# A nanobody against the W81 face of an S26 peptidase domain

A tryptophan on a β-strand, flanked by an arginine and a phenylalanine, is the most distinctive feature of this site. It belongs to a Peptidase S26 domain-containing protein from Streptosporangiales; the S26 family includes the signal peptidases, which cut signal peptides from exported proteins. The structures here are computer models, and each ranking rests on how those models score at the interface, not on any measurement.

Target sequence: MSVLLWVSGTAAGTALAAGAALAAARRRLVVVTVGGPSMEPTYVSGDRVLVLRRRSVRRGDVVVLAGPHDPPAGGLATTRWFVKRVAALPGDPVPERVRPAVPDPLVPPGKVVVLGDGARSADSRQWGYFPLDGVLGVAVRRLSRREG

Starting nanobody, numbered sequentially along the chain: DVQLVESGGGLVQPGGSLRLSCAASGRTFSRYSMGWFRQAPGKAREFVVAINSGGSTADAVSLEGRFTISRDNAKNTVYLQINSLRPEDTAVYYCASAISYGEVVPPTPEFFDYWGQGTLVTVSS

A model of the two together, with the target as the first chain:
Amino acid sequence: MSVLLWVSGTAAGTALAAGAALAAARRRLVVVTVGGPSMEPTYVSGDRVLVLRRRSVRRGDVVVLAGPHDPPAGGLATTRWFVKRVAALPGDPVPERVRPAVPDPLVPPGKVVVLGDGARSADSRQWGYFPLDGVLGVAVRRLSRREG
Amino acid sequence: DVQLVESGGGLVQPGGSLRLSCAASGRTFSRYSMGWFRQAPGKAREFVVAINSGGSTADAVSLEGRFTISRDNAKNTVYLQINSLRPEDTAVYYCASAISYGEVVPPTPEFFDYWGQGTLVTVSS
Repeated sequence: MSVLLWVSGTAAGTALAAGAALAAARRRLVVVTVGGPSMEPTYVSGDRVLVLRRRSVRRGDVVVLAGPHDPPAGGLATTRWFVKRVAALPGDPVPERVRPAVPDPLVPPGKVVVLGDGARSADSRQWGYFPLDGVLGVAVRRLSRREG
Repeated sequence: DVQLVESGGGLVQPGGSLRLSCAASGRTFSRYSMGWFRQAPGKAREFVVAINSGGSTADAVSLEGRFTISRDNAKNTVYLQINSLRPEDTAVYYCASAISYGEVVPPTPEFFDYWGQGTLVTVSS
């Protein structure tokens, strides 16, 4: 009797703890709708994409990140948000296509090189490095695609 | 500066629907990202949905698509449609705006600059 109740209580406690951990992990997940053509054909405008909110990234990840600020019209700072692929991380060689935009052969600490998959992408080829601490999260998969 | 005023909160039955409105004052509403957040008693403020100036959206996975944002730039108004209401949706709902743009809208409160006072939604049990 006591062993059976103890085992049942332990299993219920483990299940409750696992449920709480899953709920916490789900709160780090968001769905974003991609705007613009810069990630074609991987993502097209209107795609709904599952994003895990975290700052750690690997080369080849598609990330949601803050980019260079535009000078604000009317005096307010404006943050520009992007969906791009990580092409190089600190210590990686700068890709040849990005070398005209930056002076270094290797990516400096705190910086990231990002490129859109699409032919029409404004990315590190134009603006050089993006701040690594501007990464909000990593795209983990496409959930749906608008009919094109 | 932008002022945001939420309306449409109230008491609703489980399974019901509710539409919240957020009227924005100030210049260039059409250039702002708009978002909805909520805060239940004793909990942190959580992201619900957001929409940028180009119409791209972000929504919290945990809310299972029951929350839809839309905007009417002619009326300087953003809406939150809440469907299949549950008791756990009981919270104060806040409208927020961000001076930001781009290919996505950020789904976190630290990137929103202006906030309304909130409107209470109560789902009876």

The tryptophan is W81. Beside its strand (T79 to K84) the site offers a second, greasy strand, L29 to T33, with R48, R53 and L136 close by. In the starting model, CDR2 of the nanobody pairs with the second strand, while the long CDR3 runs along the first. A variant replaces the working design only if it ranks higher.

## The CDR3 arm and the edge of CDR1

The first variant carries G102R, in the middle of CDR3. It ranks lower than the starting design, which remains the working design. G102 only grazes the target's R80 and W81, and the model finds no dependable placement for the arginine variant. A likely reason is that a large, positive side chain is poorly suited to a tight spot beside R80, which is also positive.

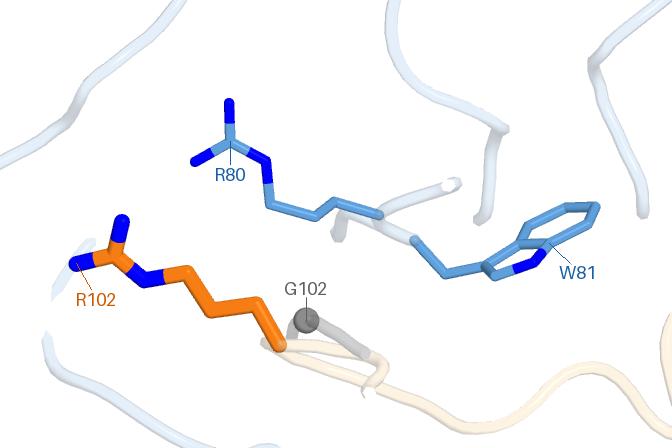
Close-up of G102R with target residues R80 and W81; the old side chain is gray, the new one orange and the target's residues blue. The close-ups each come from a single predicted structure, whose polar contacts are dashed; the text counts only contacts that most of the models share.

The next variant joins two CDR3 substitutions, I99V/T108R. It ranks lower, and the starting design is kept. I99 rests against the target's L76 and T78 and pairs with T79 through the backbone; T108 lies against R53 and L136. The variant has no reliable pose, so its new contacts cannot be read. Arginine near R53 may add charge repulsion, but the pair does not show which substitution matters.

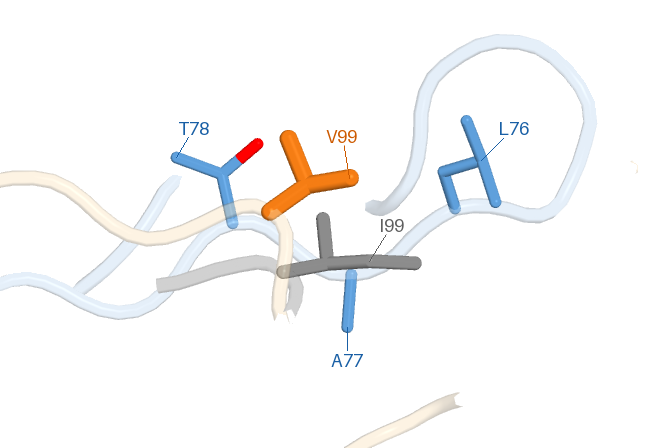
Close-up of I99V with target residues L76, A77 and T78.

R31T/P107Y changes CDR1 and CDR3 together. This variant also ranks lower and is set aside. R31 merely brushes the target's A73, whereas P107 sits against V30 and L136. Again the modelled pose is not trustworthy. Tyrosine is much bulkier than proline and may not fit between those greasy residues, though R31T could share the blame.

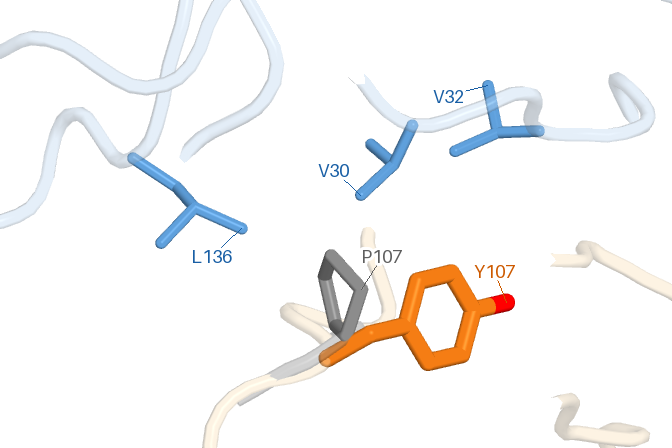
Close-up of P107Y, laid onto the earlier design's pose, with target residues V30, V32 and L136.

## CDR2 and the acidic contact of CDR3

S56N is a single substitution in CDR2. The variant ranks far higher and becomes the working design. Both serine and asparagine touch the target's T33, V34 and G35 only lightly, and elsewhere P107 loses its contact with L136. Asparagine is larger and still polar, but the listed contacts do not explain so large a gain.

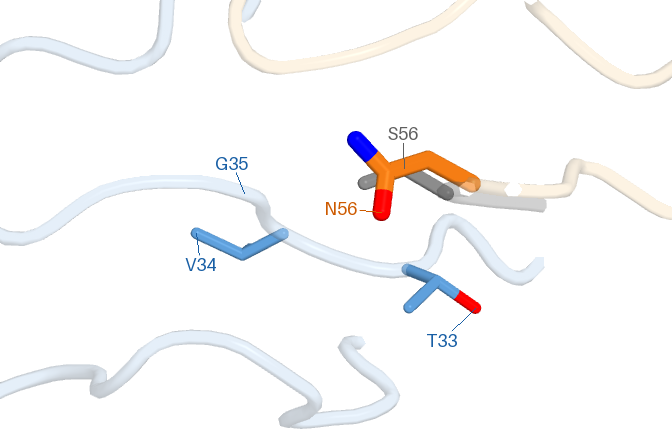
Close-up of S56N with target residues T33, V34 and G35.

S100A returns to CDR3, where S100 lies against the target's T79. The variant ranks lower, leaving the S56N design in place. Alanine only skims T79 and W81, and P107's regained contact with L136 does not compensate. The loss of a small polar group beside T79 is a plausible cause.

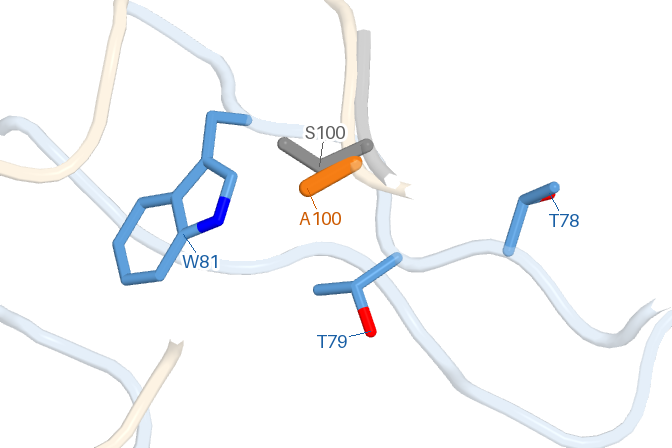
Close-up of S100A with target residues T78, T79 and W81.

D59E lengthens an acidic side chain in CDR2. It ranks higher, so E59 is carried forward. Aspartate and glutamate make the same listed contacts: backbone pairing with the target's V31 and a salt bridge to R48. Keeping the negative charge opposite R48 probably matters, but the contacts do not show why the longer acid is preferred.

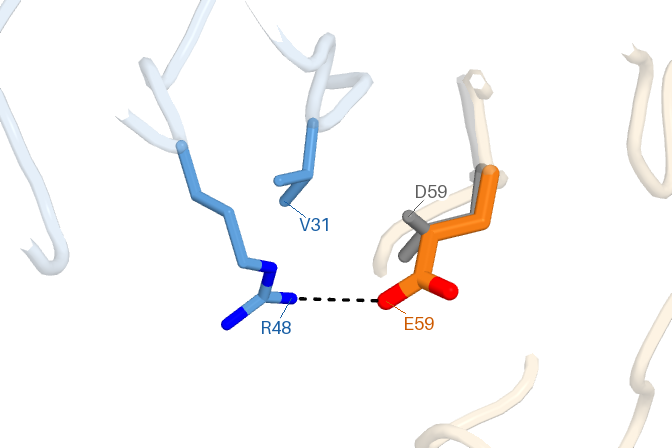
Close-up of D59E with target residues V31 and R48.

N56A/E103D shortens one side chain in CDR2 and another in CDR3. The variant ranks lower, and N56 and E103 both stay. N56 now rests against the target's T33, which alanine hardly reaches. E103 does more: its backbone pairs with G35 and W81, while its side chain bonds to S38 and to the backbone of V83, forms a salt bridge with K84 and lies against G35 and F82. Aspartate keeps the backbone pairing, the V83 bond and the F82 contact, and adds a contact with V83, but loses S38, K84 and G35. Y101 also loses a hydrogen bond to R80. The shorter acid may fail to reach K84, yet the two substitutions cannot be separated.

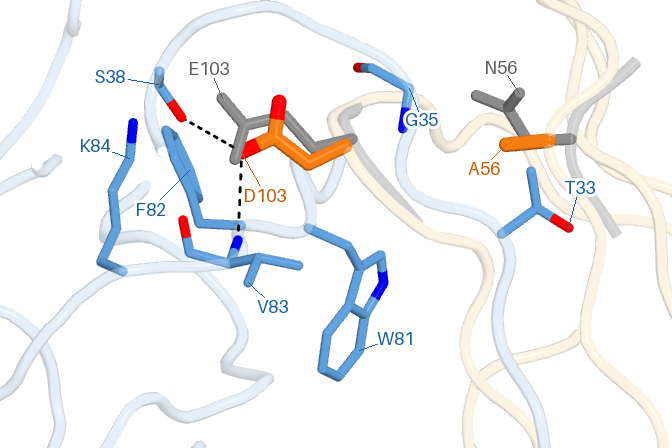
Close-up of E103D and N56A with target residues T33, G35, S38, W81, F82, V83 and K84.

## CDR1 and the far end of CDR3

R31W places a large aromatic ring in CDR1. It ranks lower and is not adopted. Neither arginine nor tryptophan holds a steady contact with the target in these models, so the contacts offer no explanation.

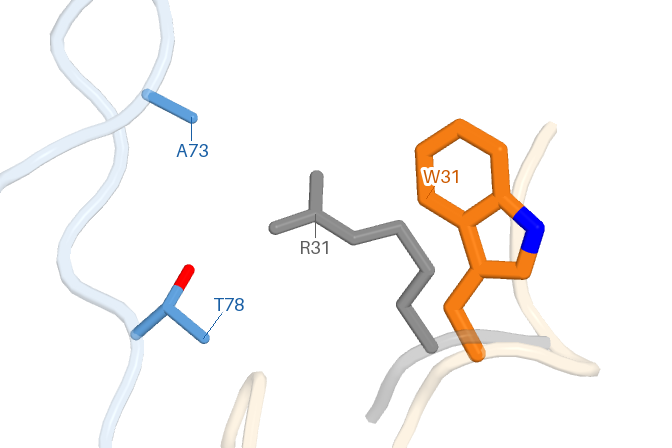
Close-up of R31W with target residues A73 and T78.

E103L/F111Y alters two CDR3 positions. The variant ranks far lower, and the working design is unchanged. F111 lies against the target's W81 and L136, and E103 holds the polar network around S38, V83 and K84. No dependable pose emerges. Leucine has no charge to offer K84, which may be costly, but this pair alone cannot settle whether F111Y contributes.

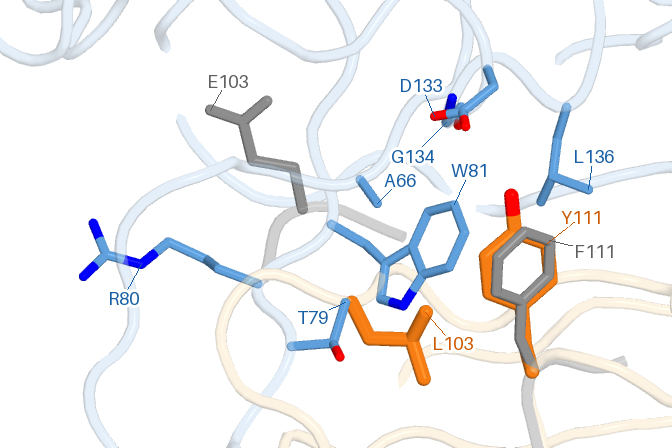
Close-up of E103L and F111Y, laid onto the earlier design's pose, with target residues A66, T79, R80, W81, D133, G134 and L136.

P106S/F111Y brings the same tyrosine together with a different partner. This variant ranks higher and becomes the working design. Serine and tyrosine both keep contact with the target's W81, although position 111 gives up L136. F47 loses V30, A58 loses V32 and Y101 loses its bond to R80. With fewer contacts listed, the gain is unexplained, and it belongs to the pair, not to either substitution. It does show that Y111 is acceptable in at least this setting.

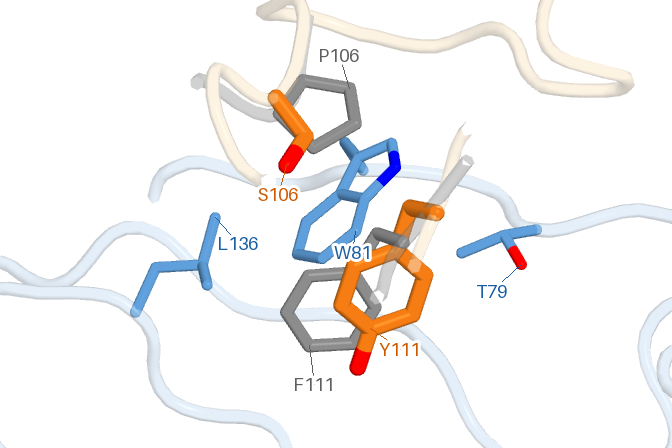
Close-up of F111Y and P106S with target residues T79, W81 and L136.

## The T79 contact and the R48 salt bridge

S100T revisits the CDR3 residue that faces T79. The variant ranks level with the working design, which therefore keeps S100. Threonine still lies against the target's T79. S62 gains a contact with R27, and Y101 and Y111 each gain one with T79, without visible benefit to the ranking. Serine and threonine both carry a hydroxyl group, which may be why they are interchangeable here.

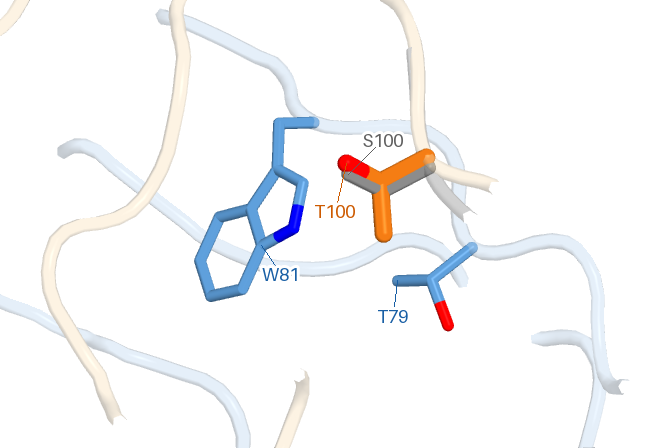
Close-up of S100T with target residues T79 and W81.

E59Y exchanges the CDR2 acid for an aromatic side chain. It ranks far lower, and E59 remains. Tyrosine keeps the backbone pairing with the target's V31 and still lies against that residue, while A58 gains a contact with V32. What disappears is the salt bridge to R48. The likely cost is the lost negative charge.

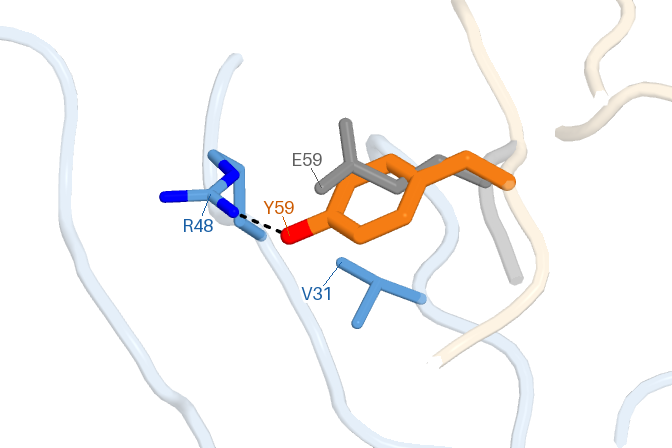
Close-up of E59Y with target residues V31 and R48.

Y101T trims a large CDR3 side chain. The variant ranks about level, and Y101 is retained. Tyrosine rests against the target's T78 and R80; threonine does not, but the backbone pairing with T79 and W81 survives. V104 gains W81 and Y111 gains T79. The surviving backbone bonds may be what counts most here.

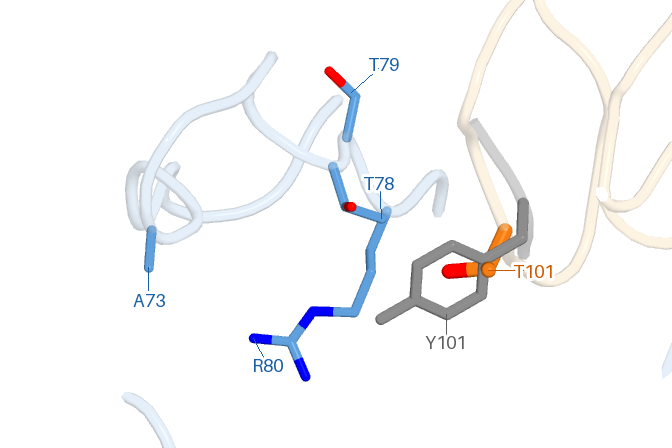
Close-up of Y101T with target residues A73, T78, T79 and R80.

## From L136 back to the valine strand

T108N is a polar exchange near the end of CDR3. It ranks about the same, so T108 stays. Both side chains just graze the target's L136. Each is modest in size and uncharged, which may explain the tolerance.

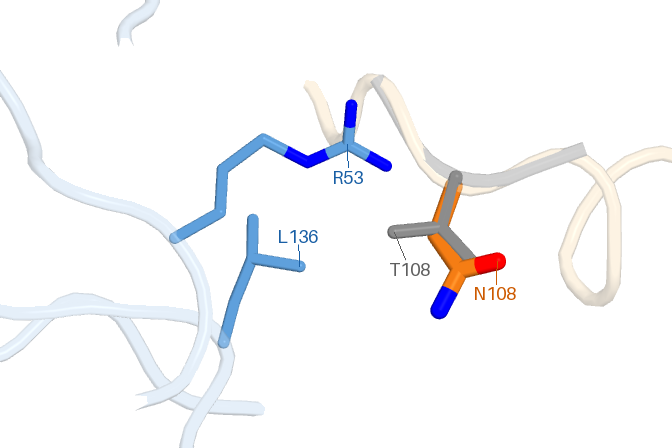
Close-up of T108N with target residues R53 and L136.

A58L enlarges a small CDR2 side chain. The variant ranks far lower and is dropped. A58 lightly touches the target's V30, V31 and V32, and the leucine variant has no dependable pose. Although leucine is greasy like the valines, its extra bulk probably does not fit so close to the paired strands.

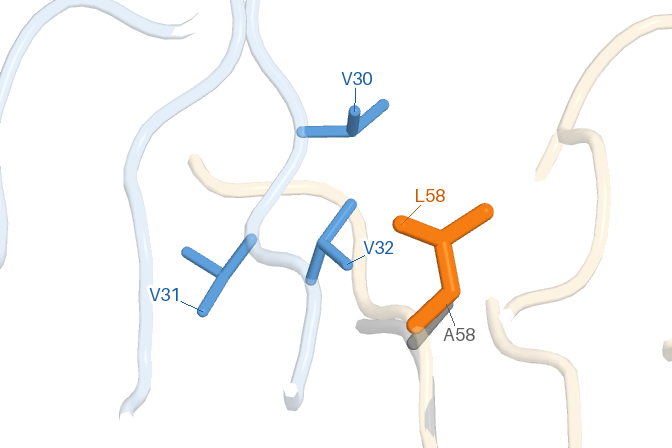
Close-up of A58L with target residues V30, V31 and V32.

Y101D puts an acid where threonine was tried before. It too ranks about level, and Y101 stays. Aspartate loses the contacts with the target's T78 and R80 but keeps the backbone pairing with T79 and W81. V61 gains a backbone bond to R26, V104 gains W81 and Y111 gains T79. A negative charge near R80 brings no clear advantage.

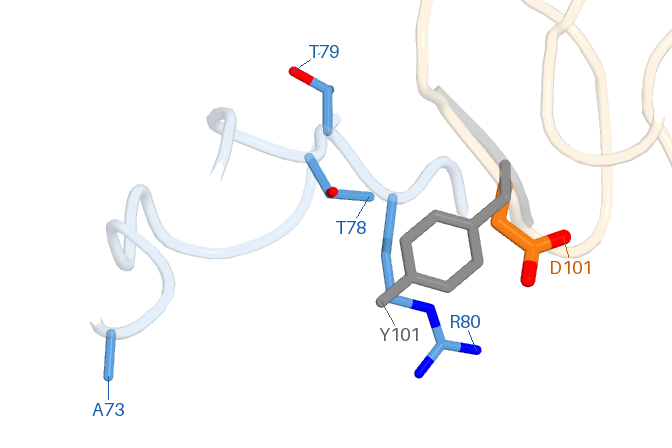
Close-up of Y101D with target residues A73, T78, T79 and R80.

## The interface as a whole

The best design overall is the P106S/F111Y variant, which also carries S56N and D59E. It ranks far higher than the starting nanobody, and its predicted interface is confident.

Final nanobody: DVQLVESGGGLVQPGGSLRLSCAASGRTFSRYSMGWFRQAPGKAREFVVAINSGGNTAEAVSLEGRFTISRDNAKNTVYLQINSLRPEDTAVYYCASAISYGEVVSPTPEYFDYWGQGTLVTVSS

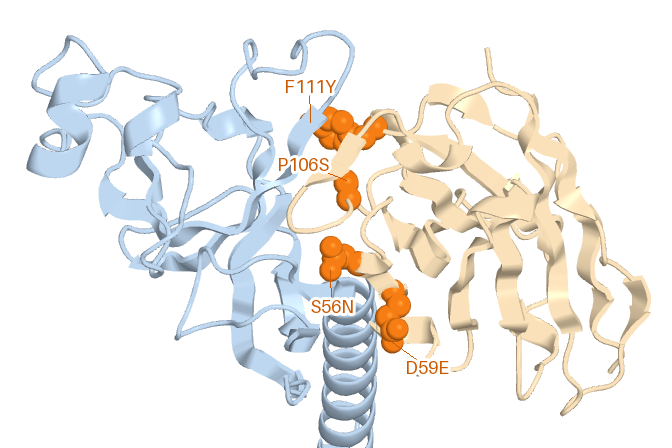
The whole final complex, with the target pale blue, the binder pale orange and the side chains that differ from the start as orange spheres.

The predictions favor a binder that pairs its backbone with both target strands: T57, E59 and V61 along L29 to T33, and I99, Y101 and E103 along the strand holding W81. On this frame, position 59 needs an acid facing R48, with glutamate preferred to aspartate and tyrosine strongly disfavored. Position 58 should stay small. Position 56 favors asparagine over serine; alanine was tried only alongside E103D.

In CDR3, position 100 suits a small hydroxyl side chain, serine or threonine, better than alanine. Position 101 accepts tyrosine, threonine or aspartate, provided the backbone pairing holds. Glutamate at 103 appears valuable for S38 and K84, though both of its replacements came with a second substitution. Serine at 106 and tyrosine at 111 work as a pair against W81; their separate worth is unknown.

The predictions advise against arginine at 102 and tryptophan at 31. Position 108 tolerates threonine or asparagine, while arginine there, like tyrosine at 107, remains suspect because each was tested only in company. Finally, a longer list of contacts is a poor guide by itself: here some variants gain contacts without ranking higher, and one ranks higher after losing several.